A tyrosine stands in the middle of this site, a broad aromatic face on a target helix, and the binder's second and third helices both lean on it. The target is an arsenate reductase, also annotated as a low molecular weight phosphotyrosine protein phosphatase. The binder is a 91-residue minibinder. Structures and outcomes here are all computed: each result is a forecast of how binding shifts, and nothing has been measured.

Target sequence: MTTNVLILCTHNSARSVLSEGMLNHLARQFGRDVRAYSAGSSPSGRINPFAIEVLANAGVEVGDFRSKSWDEFVNPDAPQMRVVITVCDSAAEEECPYWPGSPVKVHWGYPDPSNAEGGDEKKRQAFELTRQAIAYRMLQLLLLPIEDMSNAELQGTLQRLAGN

Starting binder sequence: SLKKRAEKLIKRLKKAKKELKELENKAKDKELKEEISYSYEYVFPNVERFLFFVLAELPKNEEEWEELLKFVEKVIEEQEKKIEEYKKEMQ

Modelled complex:
């Protein structure tokens, strides 16, 4: 059974898109039955072009990203999530809806790379470093025997990965 | 062996982490310092945690883990190159 992972950030424009892209890419690369989705509480309606650029440079397919409301994932017809990850502090502080299936929830926060100063090249580098940090946490998730873990075991493990 | 390869990569990563911290302490340009700080605070800890996880959970199938270690080795090489670029920028 596919493990579905929902990744949340307020606008669904940068960090959650990087997370969705990297998790899906690495899952395919290493043959894991994991599917990532992203959403926001207040979606901007657009994807940050630096997120697209650094994902494309890493070999990720980038044509299908869409900034979208988390309301799409409370629908009974939506994929049922095993894990919900917040990747920005504002999303972690917001009251989220009840997710069908009572998924494990964890906060894996990153600084907003859109705030990088010093011009486009510095901003591009901030996005690339954020992509790398995300990638290594996603690899650790992909190596877990998630189908064999209880929700309590998974919760504790994912919280330990939240460090730094 | 695969375990020995992972241990060598950990040693390279520790050396790179130490050099990166020294560069962070020396950096005067705010934007360069922030870039180095981000790598030290967010990238390196996740790579370290991944390598230690690999060592602790090594499967019997060496080929499966070999591809994972090649992926990490490339990233360590990229970080080592970036450190040399930082040194040049700070000269």
């Amino acid at each position: 059974m596919t493990t579905n992972v929902l990744i949340l950030c307020t606008h669904n424009s940068a960090r959650s898109v990087l997370s969705e892209g990297m998790l899906n890419h690495l899952a395919r690369q290493f043959g894991r039955d994991v599917r990532a989705y992203s959403a926001g509480s207040s979606p901007s309606g657009r994807i940050n072009p630096f997120a697209i650029e650094v994902l494309a440079n890493a070999g990720v397919e980038v044509g299908d990203f869409r900034s979208k409301s988390w309301d799409e994932f409370v629908n009974p017809d939506a994929p049922q999530m095993r894990v919900v990850i917040t990747v920005c502090d504002s999303a972690a502080e917001e009251e989220c809806p009840y997710w069908p299936g009572s998924p494990v929830k964890v906060h894996w926060g990153y600084p907003d790379p859109s705030n990088a100063e010093g011009g486009d090249e510095k901003k591009r580098q901030a996005f690339e470093l954020t992509r790398q940090a995300i990638a290594y946490r996603m690899l650790q998730l992909l190596l877990l025997p998630i189908e064999d873990m209880s929700n309590a075991e998974l919760q504790g493990t994912l919280q330990r990965l939240a460090g730094n | 062996s695969l375990k020995k390869r992972a241990e060598k990569l950990i040693k390279r990563l520790k050396k790179a982490k130490k050099e990166l911290k020294e560069l962070e302490n020396k950096a005067k340009d705010k934007e360069l310092k922030e870039e180095i700080s981000y790598s030290y605070e967010y990238v390196f800890p996740n790579v370290e945690r991944f390598l230690f996880f690999v060592l602790a959970e090594l499967p019997k199938n060496e080929e499966e883990w070999e591809e994972l270690l090649k992926f990490v080795e490339k990233v360590i090489e990229e970080q080592e190159k970036k450190i040399e670029e930082y040194k040049k920028e700070m000269q």

The tyrosine is target Y136. Around it lie greasy target side chains (L26, F30, L129, L139, L143) and, further out, charged ones: R32, K122 and R137 are positive, E117 negative. In the starting design, binder N46, V47, F71 and V75 pack on Y136. Binder Y38 sits against target P111, L129 and T130, and binder F50 reaches L139, Q140 and L143. At the rim, binder E35 pairs with K122 and binder E64 with R32. This design is the first baseline.

**Mutant 1: E67Y**

The mutation is E to Y at position 67, on the binder's third helix. The mutant ranks far worse than the baseline, which stays. E67 only grazes target F30 beforehand, so little contact is there to lose. With Y67 the prediction no longer settles on a reliable way of docking, and the contacts don't show why. One possible reason is that a bulky, uncharged ring suits this edge poorly.

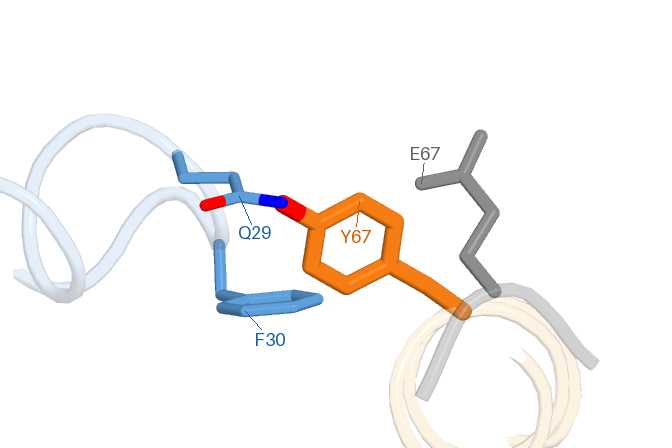
E to Y at position 67, laid onto the earlier design's pose near target Q29 and F30, with the old side chain gray, the new one orange and the target's residues blue. The close-ups each come from a single predicted structure, whose polar contacts are dashed; some don't hold up in repeat predictions, and the text doesn't count them.

**Mutant 2: Y38F, F50L, F52I**

Three mutations on the second helix come together: Y to F at position 38, F to L at position 50 and F to I at position 52. Predicted affinity is far lower, and the baseline is kept. Y38 has packed on target P111, L129 and T130 and hydrogen-bonded to T130; F50 has packed on L139, Q140 and L143; F52 has no steady target contact. The mutant has no dependable modelled pose, so its new contacts can't be read. F38 can't make the hydroxyl's hydrogen bond, which may contribute, but the three changes aren't separated here.

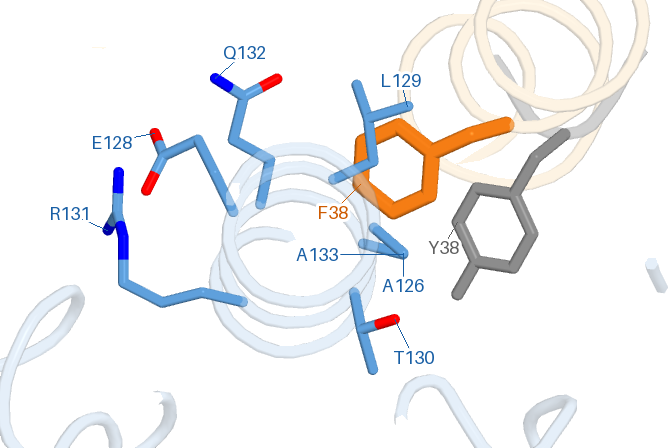
Y to F at position 38, laid onto the earlier design's pose, with target residues from A126 to A133 around it.

**Mutant 3: Y38W, F50Q**

Now Y becomes W at position 38 and F becomes Q at position 50. The pair underperforms the baseline in silico by a wide margin and isn't carried forward. Again the docking is left unresolved. W38 is larger than tyrosine and lacks its hydroxyl, while Q50 puts a polar group where F50 met target L139 and L143. Either could plausibly hurt; the result doesn't say which does.

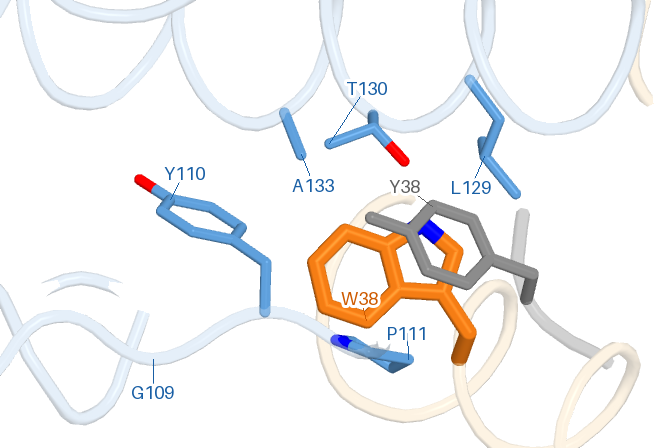
Y to W at position 38, near target G109, Y110, P111, L129, T130 and A133.

**Mutant 4: E31D, Y42L, V43I**

E to D at position 31, Y to L at position 42 and V to I at position 43 all fall on the second helix. The modelled interaction gets much weaker, so the baseline stands. Before the change, E31 hydrogen-bonds to the backbone of target G118 despite sitting near the like-charged E117, Y42 packs on P111, and V43 packs on L129 and Q132. Afterwards no trustworthy pose remains. Losing the aromatic ring beside P111 may matter, but the blame can't be divided among the three.

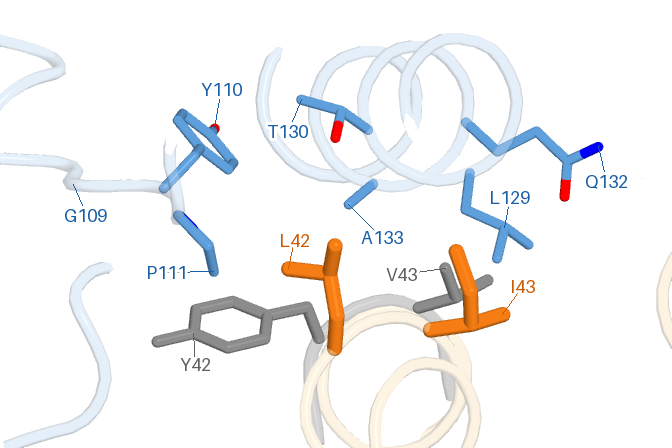
Y to L at position 42 and V to I at position 43, near target G109, Y110, P111, L129, T130, Q132 and A133.

**Mutant 5: L51A, K82R**

This mutant carries L to A at position 51 on the second helix and K to R at position 82 on the third. It comes out far ahead in the prediction and becomes the new baseline. Position 51 has no steady target contact before or after. K82 merely brushes target Q125, whereas R82 packs on L129 and hydrogen-bonds to Q132. Elsewhere, binder E35 now packs on L129, N46 hydrogen-bonds to Q140 and E78 to Y136. Arginine's longer, hydrogen-bonding side chain probably helps, though L51A could contribute indirectly.

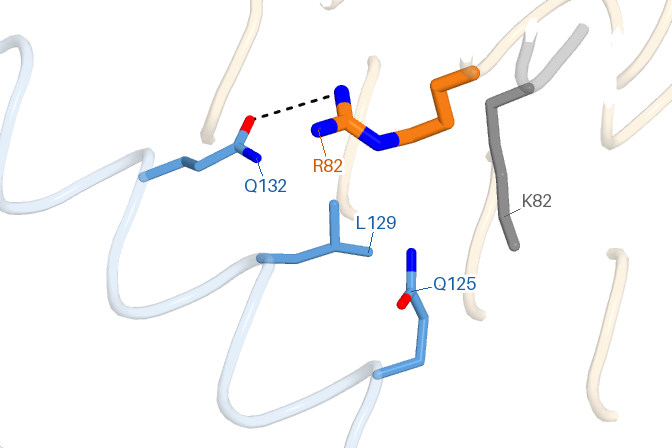
K to R at position 82, near target Q125, L129 and Q132.

**Mutant 6: Y38F**

Here Y to F at position 38 is tested alone. It ranks far worse, and the baseline holds. Y38 packs on target P111, L129 and T130 and hydrogen-bonds to T130; F38 is instead modelled against T157 and R160, a different part of the target. Binder E35 loses its hydrogen bond to Q125, and N46 loses those to R137 and Q140. Since only a hydroxyl has been removed, its polar contact likely helps hold the binder in its place.

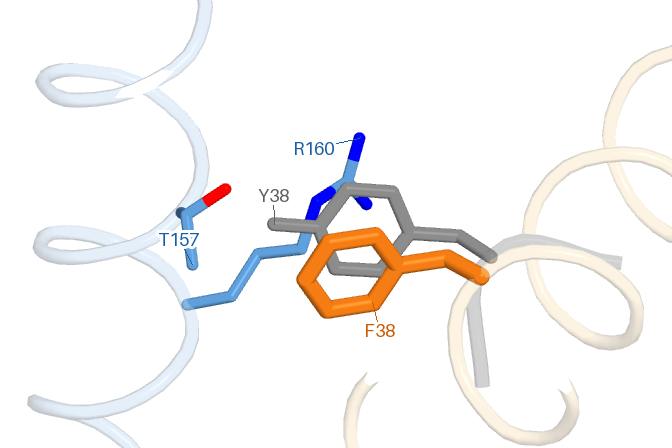
Y to F at position 38, with the old binder laid onto the new pose, near target T157 and R160.

**Mutant 7: L32W, R49I, K60Y**

The mutations are L to W at position 32, R to I at position 49 and K to Y at position 60. Predicted affinity drops far below the baseline's, and none is kept. L32 has no steady target contact, and K60 sits in a loop near the like-charged target R32. R49 does much more: it packs on Q140 and hydrogen-bonds to Q140 and to the backbones of L161 and G163. I49 can't form such hydrogen bonds, a likely part of the loss, but the mutant has no reliable pose to confirm it.

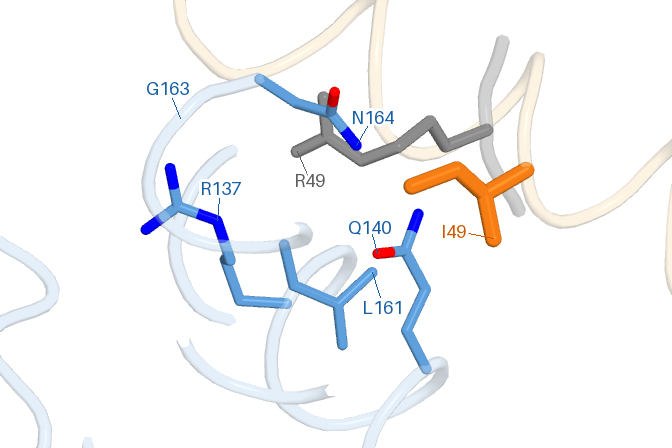
R to I at position 49, near target R137, Q140, L161, G163 and N164.

**Mutant 8: K15E, R49E, E64I**

K to E at position 15, R to E at position 49 and E to I at position 64 are combined. The mutant falls far behind in the prediction; the baseline is unchanged. Position 15 touches nothing steadily either way. E49 keeps only packing on target L161, without the hydrogen bonds R49 makes. I64 packs on F30, R32 and L143 but gives up the salt bridge to R32. The lost polar and charged contacts probably outweigh the added greasy ones, in proportions that remain unknown.

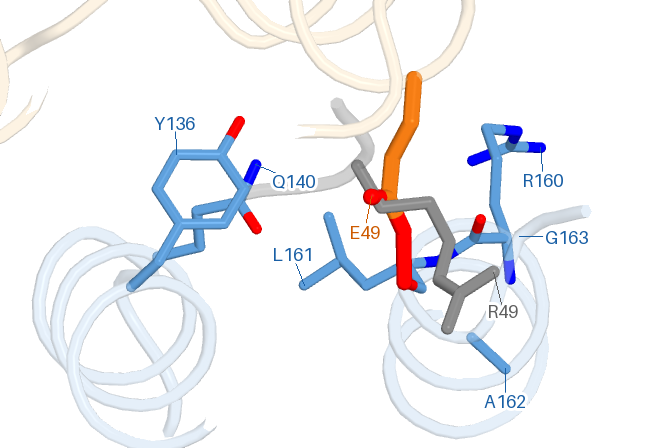
R to E at position 49, with the old binder laid onto the new pose, near target Y136, Q140, R160, L161, A162 and G163.

**Mutant 9: F53H**

F to H at position 53, on the second helix, ranks about level with the baseline, which is retained. F53 packs on target L143, and H53 does the same. Both are flat aromatic rings, which may be why the swap is tolerated, even though histidine is more polar.

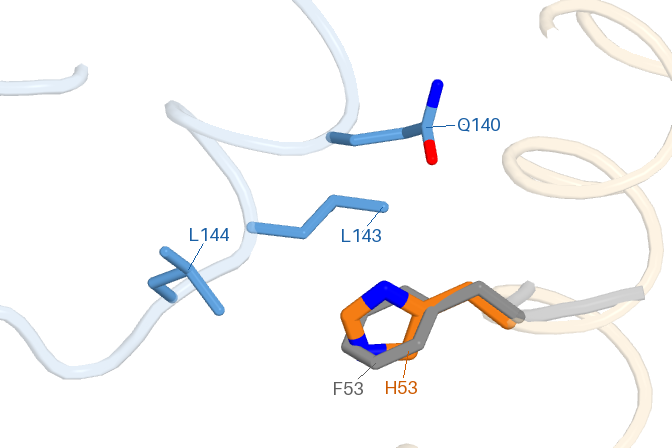
F to H at position 53, near target Q140, L143 and L144.

**Mutant 10: R49H, E64S, E89K**

R to H at position 49, E to S at position 64 and E to K at position 89 come as a set. The modelled interaction becomes far weaker, and the baseline stays. H49 packs on target L161 and G163 but makes none of R49's hydrogen bonds. S64 just grazes L143 and loses the salt bridge to R32; K89 loses the one E89 makes with K122. Binder E35 also lets go of K122 and Q125. Lost charge pairing is a reasonable explanation, shared among the mutations.

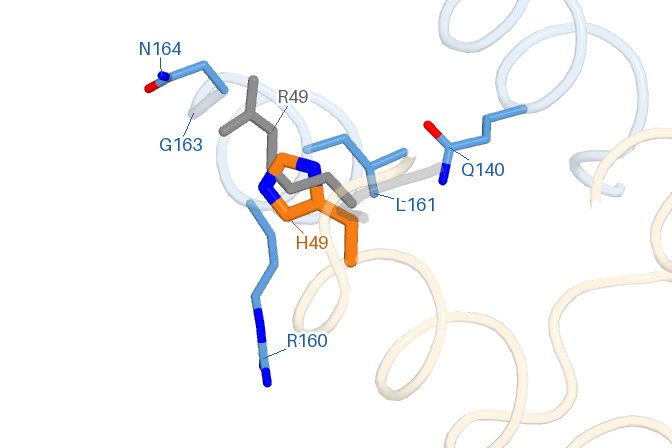
R to H at position 49, with the old binder laid onto the new pose, near target Q140, R160, L161, G163 and N164.

**Mutant 11: F50L**

F to L at position 50, on its own, outperforms the baseline in silico and replaces it. F50 packs on target L139 and L143; L50 packs on L139 and Q140. Binder L68 picks up L143, and F71 adds L26 and Y136, while E78 loses its hydrogen bond to Y136. Leucine is smaller but still greasy, so it may let neighbouring side chains settle better. F50L was also in the failed mutant 2, where it came with Y38F.

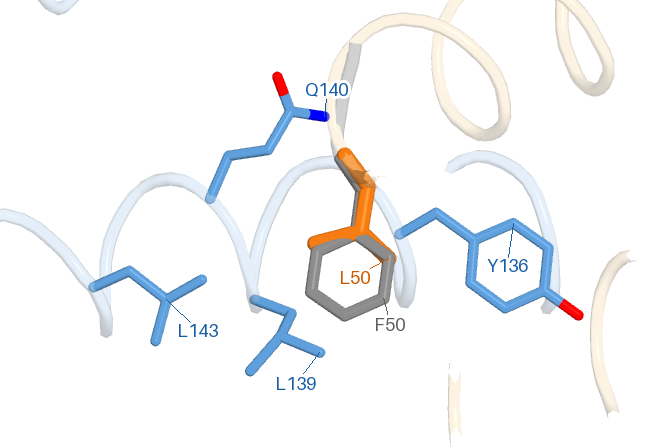
F to L at position 50, near target Y136, L139, Q140 and L143.

**Mutant 12: D29E, V47L, E67K**

D to E at position 29, V to L at position 47 and E to K at position 67 are made together. The mutant ranks better, and all three mutations enter the new baseline. E29, in a loop, only skims target K122, and L47 packs on Y136 just as V47 did. The clearest change is K67, which packs on Q29 and F30 and hydrogen-bonds to the backbone of Q29, where E67 had only F30. That added polar contact may help, but the gain belongs to the set.

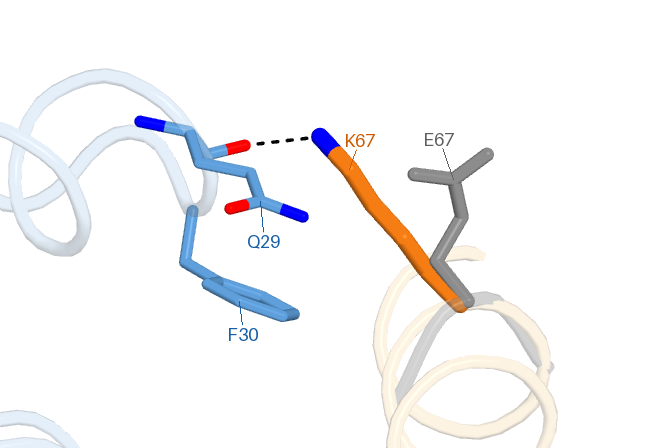
E to K at position 67, near target Q29 and F30.

**Mutant 13: E89A**

E to A at position 89, near the end of the third helix, leaves the predicted affinity about the same, so the baseline is kept. E89 has only a marginal contact with target K122, and A89 has none. Binder E35 loses its salt bridge with K122 but gains packing on L129. With so little contact at stake, a near-neutral result is unsurprising.

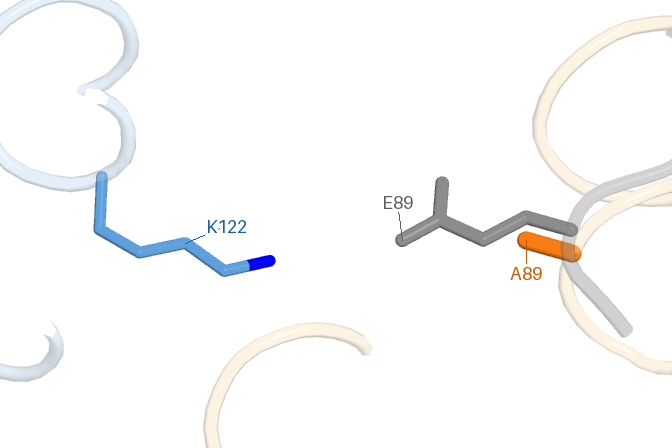
E to A at position 89, near target K122.

**Mutant 14: E31D, V43T**

E to D at position 31 joins V to T at position 43. The mutant ranks worse, and the baseline remains. D31 still packs on target K122. V43 packs on L129, Q132 and Y136, while T43 keeps only Y136. Binder E35 also loses its salt bridge with K122, and L68 its packing on F30. Threonine is more polar than valine, which may suit this greasy spot less, but E31D is not ruled out as a contributor.

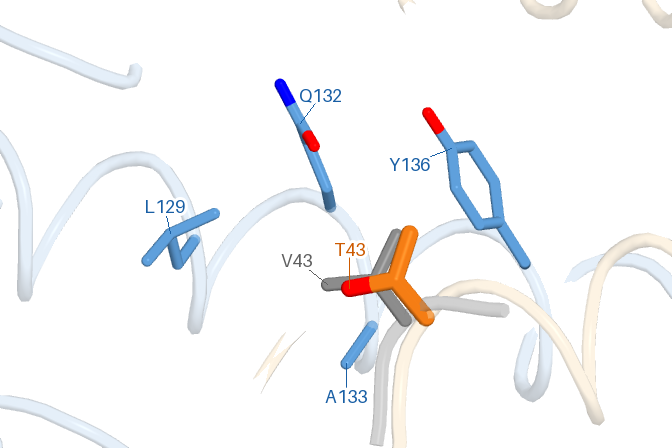
V to T at position 43, near target L129, Q132, A133 and Y136.

**Mutant 15: V43A**

V to A at position 43, tested alone, comes out behind the baseline, which is kept. V43's packing on target L129, Q132 and Y136 shrinks to a light touch on A133 and Y136. Binder Q79 gains a hydrogen bond to Y136, but F53 loses L161. Alanine is probably too small to fill the space valine occupies.

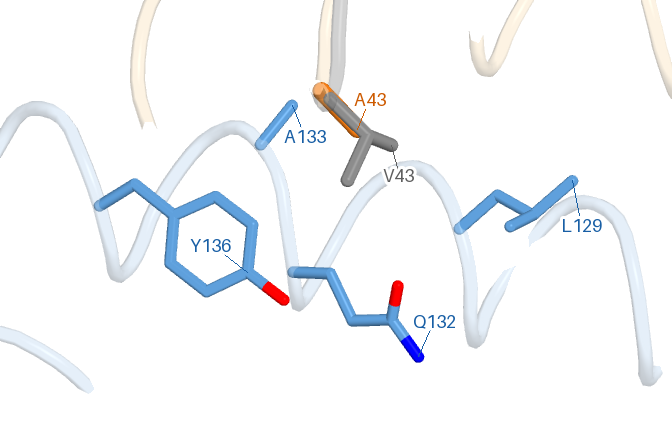
V to A at position 43, near target L129, Q132, A133 and Y136.

**The best design**

The overall best is the baseline set by mutant 12. It differs from the start by D29E, V47L, F50L, L51A, E67K and K82R, and its predicted affinity is far higher than the starting design's.

Final binder sequence: SLKKRAEKLIKRLKKAKKELKELENKAKEKELKEEISYSYEYVFPNLERLAFFVLAELPKNEEEWEKLLKFVEKVIEEQEKRIEEYKKEMQ

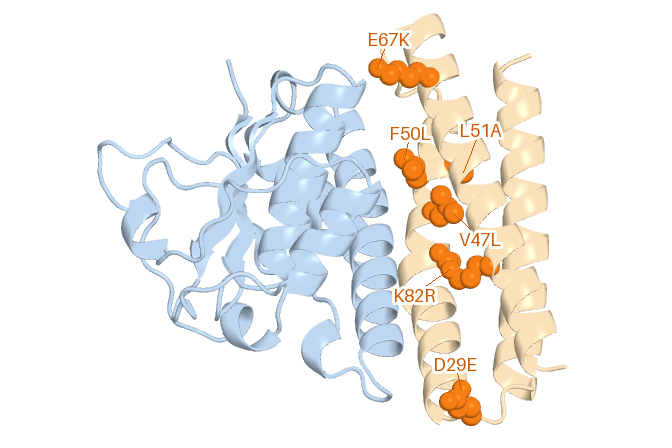
The whole final complex, with the target pale blue, the binder pale orange and the side chains that differ from the start as orange spheres.

**What this target wants from a binder**

The predictions favor a binder whose second and third helices close around target Y136, with greasy side chains inside and polar or charged ones at the rim. Position 38 wants tyrosine: phenylalanine alone is strongly disfavored, and tryptophan fails alongside another change. Position 43 favors valine over alanine; threonine and isoleucine also do poorly, but only in combinations. Position 50 favors leucine over phenylalanine, and glutamine is doubtful, having been tried only with Y38W.

At the rim, arginine at position 49 reaches target Q140 and the backbones of L161 and G163. Isoleucine, glutamate and histidine there all sit in much weaker mutants, each with other changes, so keeping arginine is the cautious choice. Glutamate at position 64, paired with target R32, deserves the same caution. Lysine at position 67 and arginine at position 82 belong to favored sets and add hydrogen bonds, whereas tyrosine at position 67 is strongly disfavored. Positions 53 and 89 look more forgiving: histidine at the first and alanine at the second change little.

What to avoid, then, is removing the hydroxyl at position 38, shrinking the side chain at position 43, or giving up the polar and charged contacts at the rim without replacing them.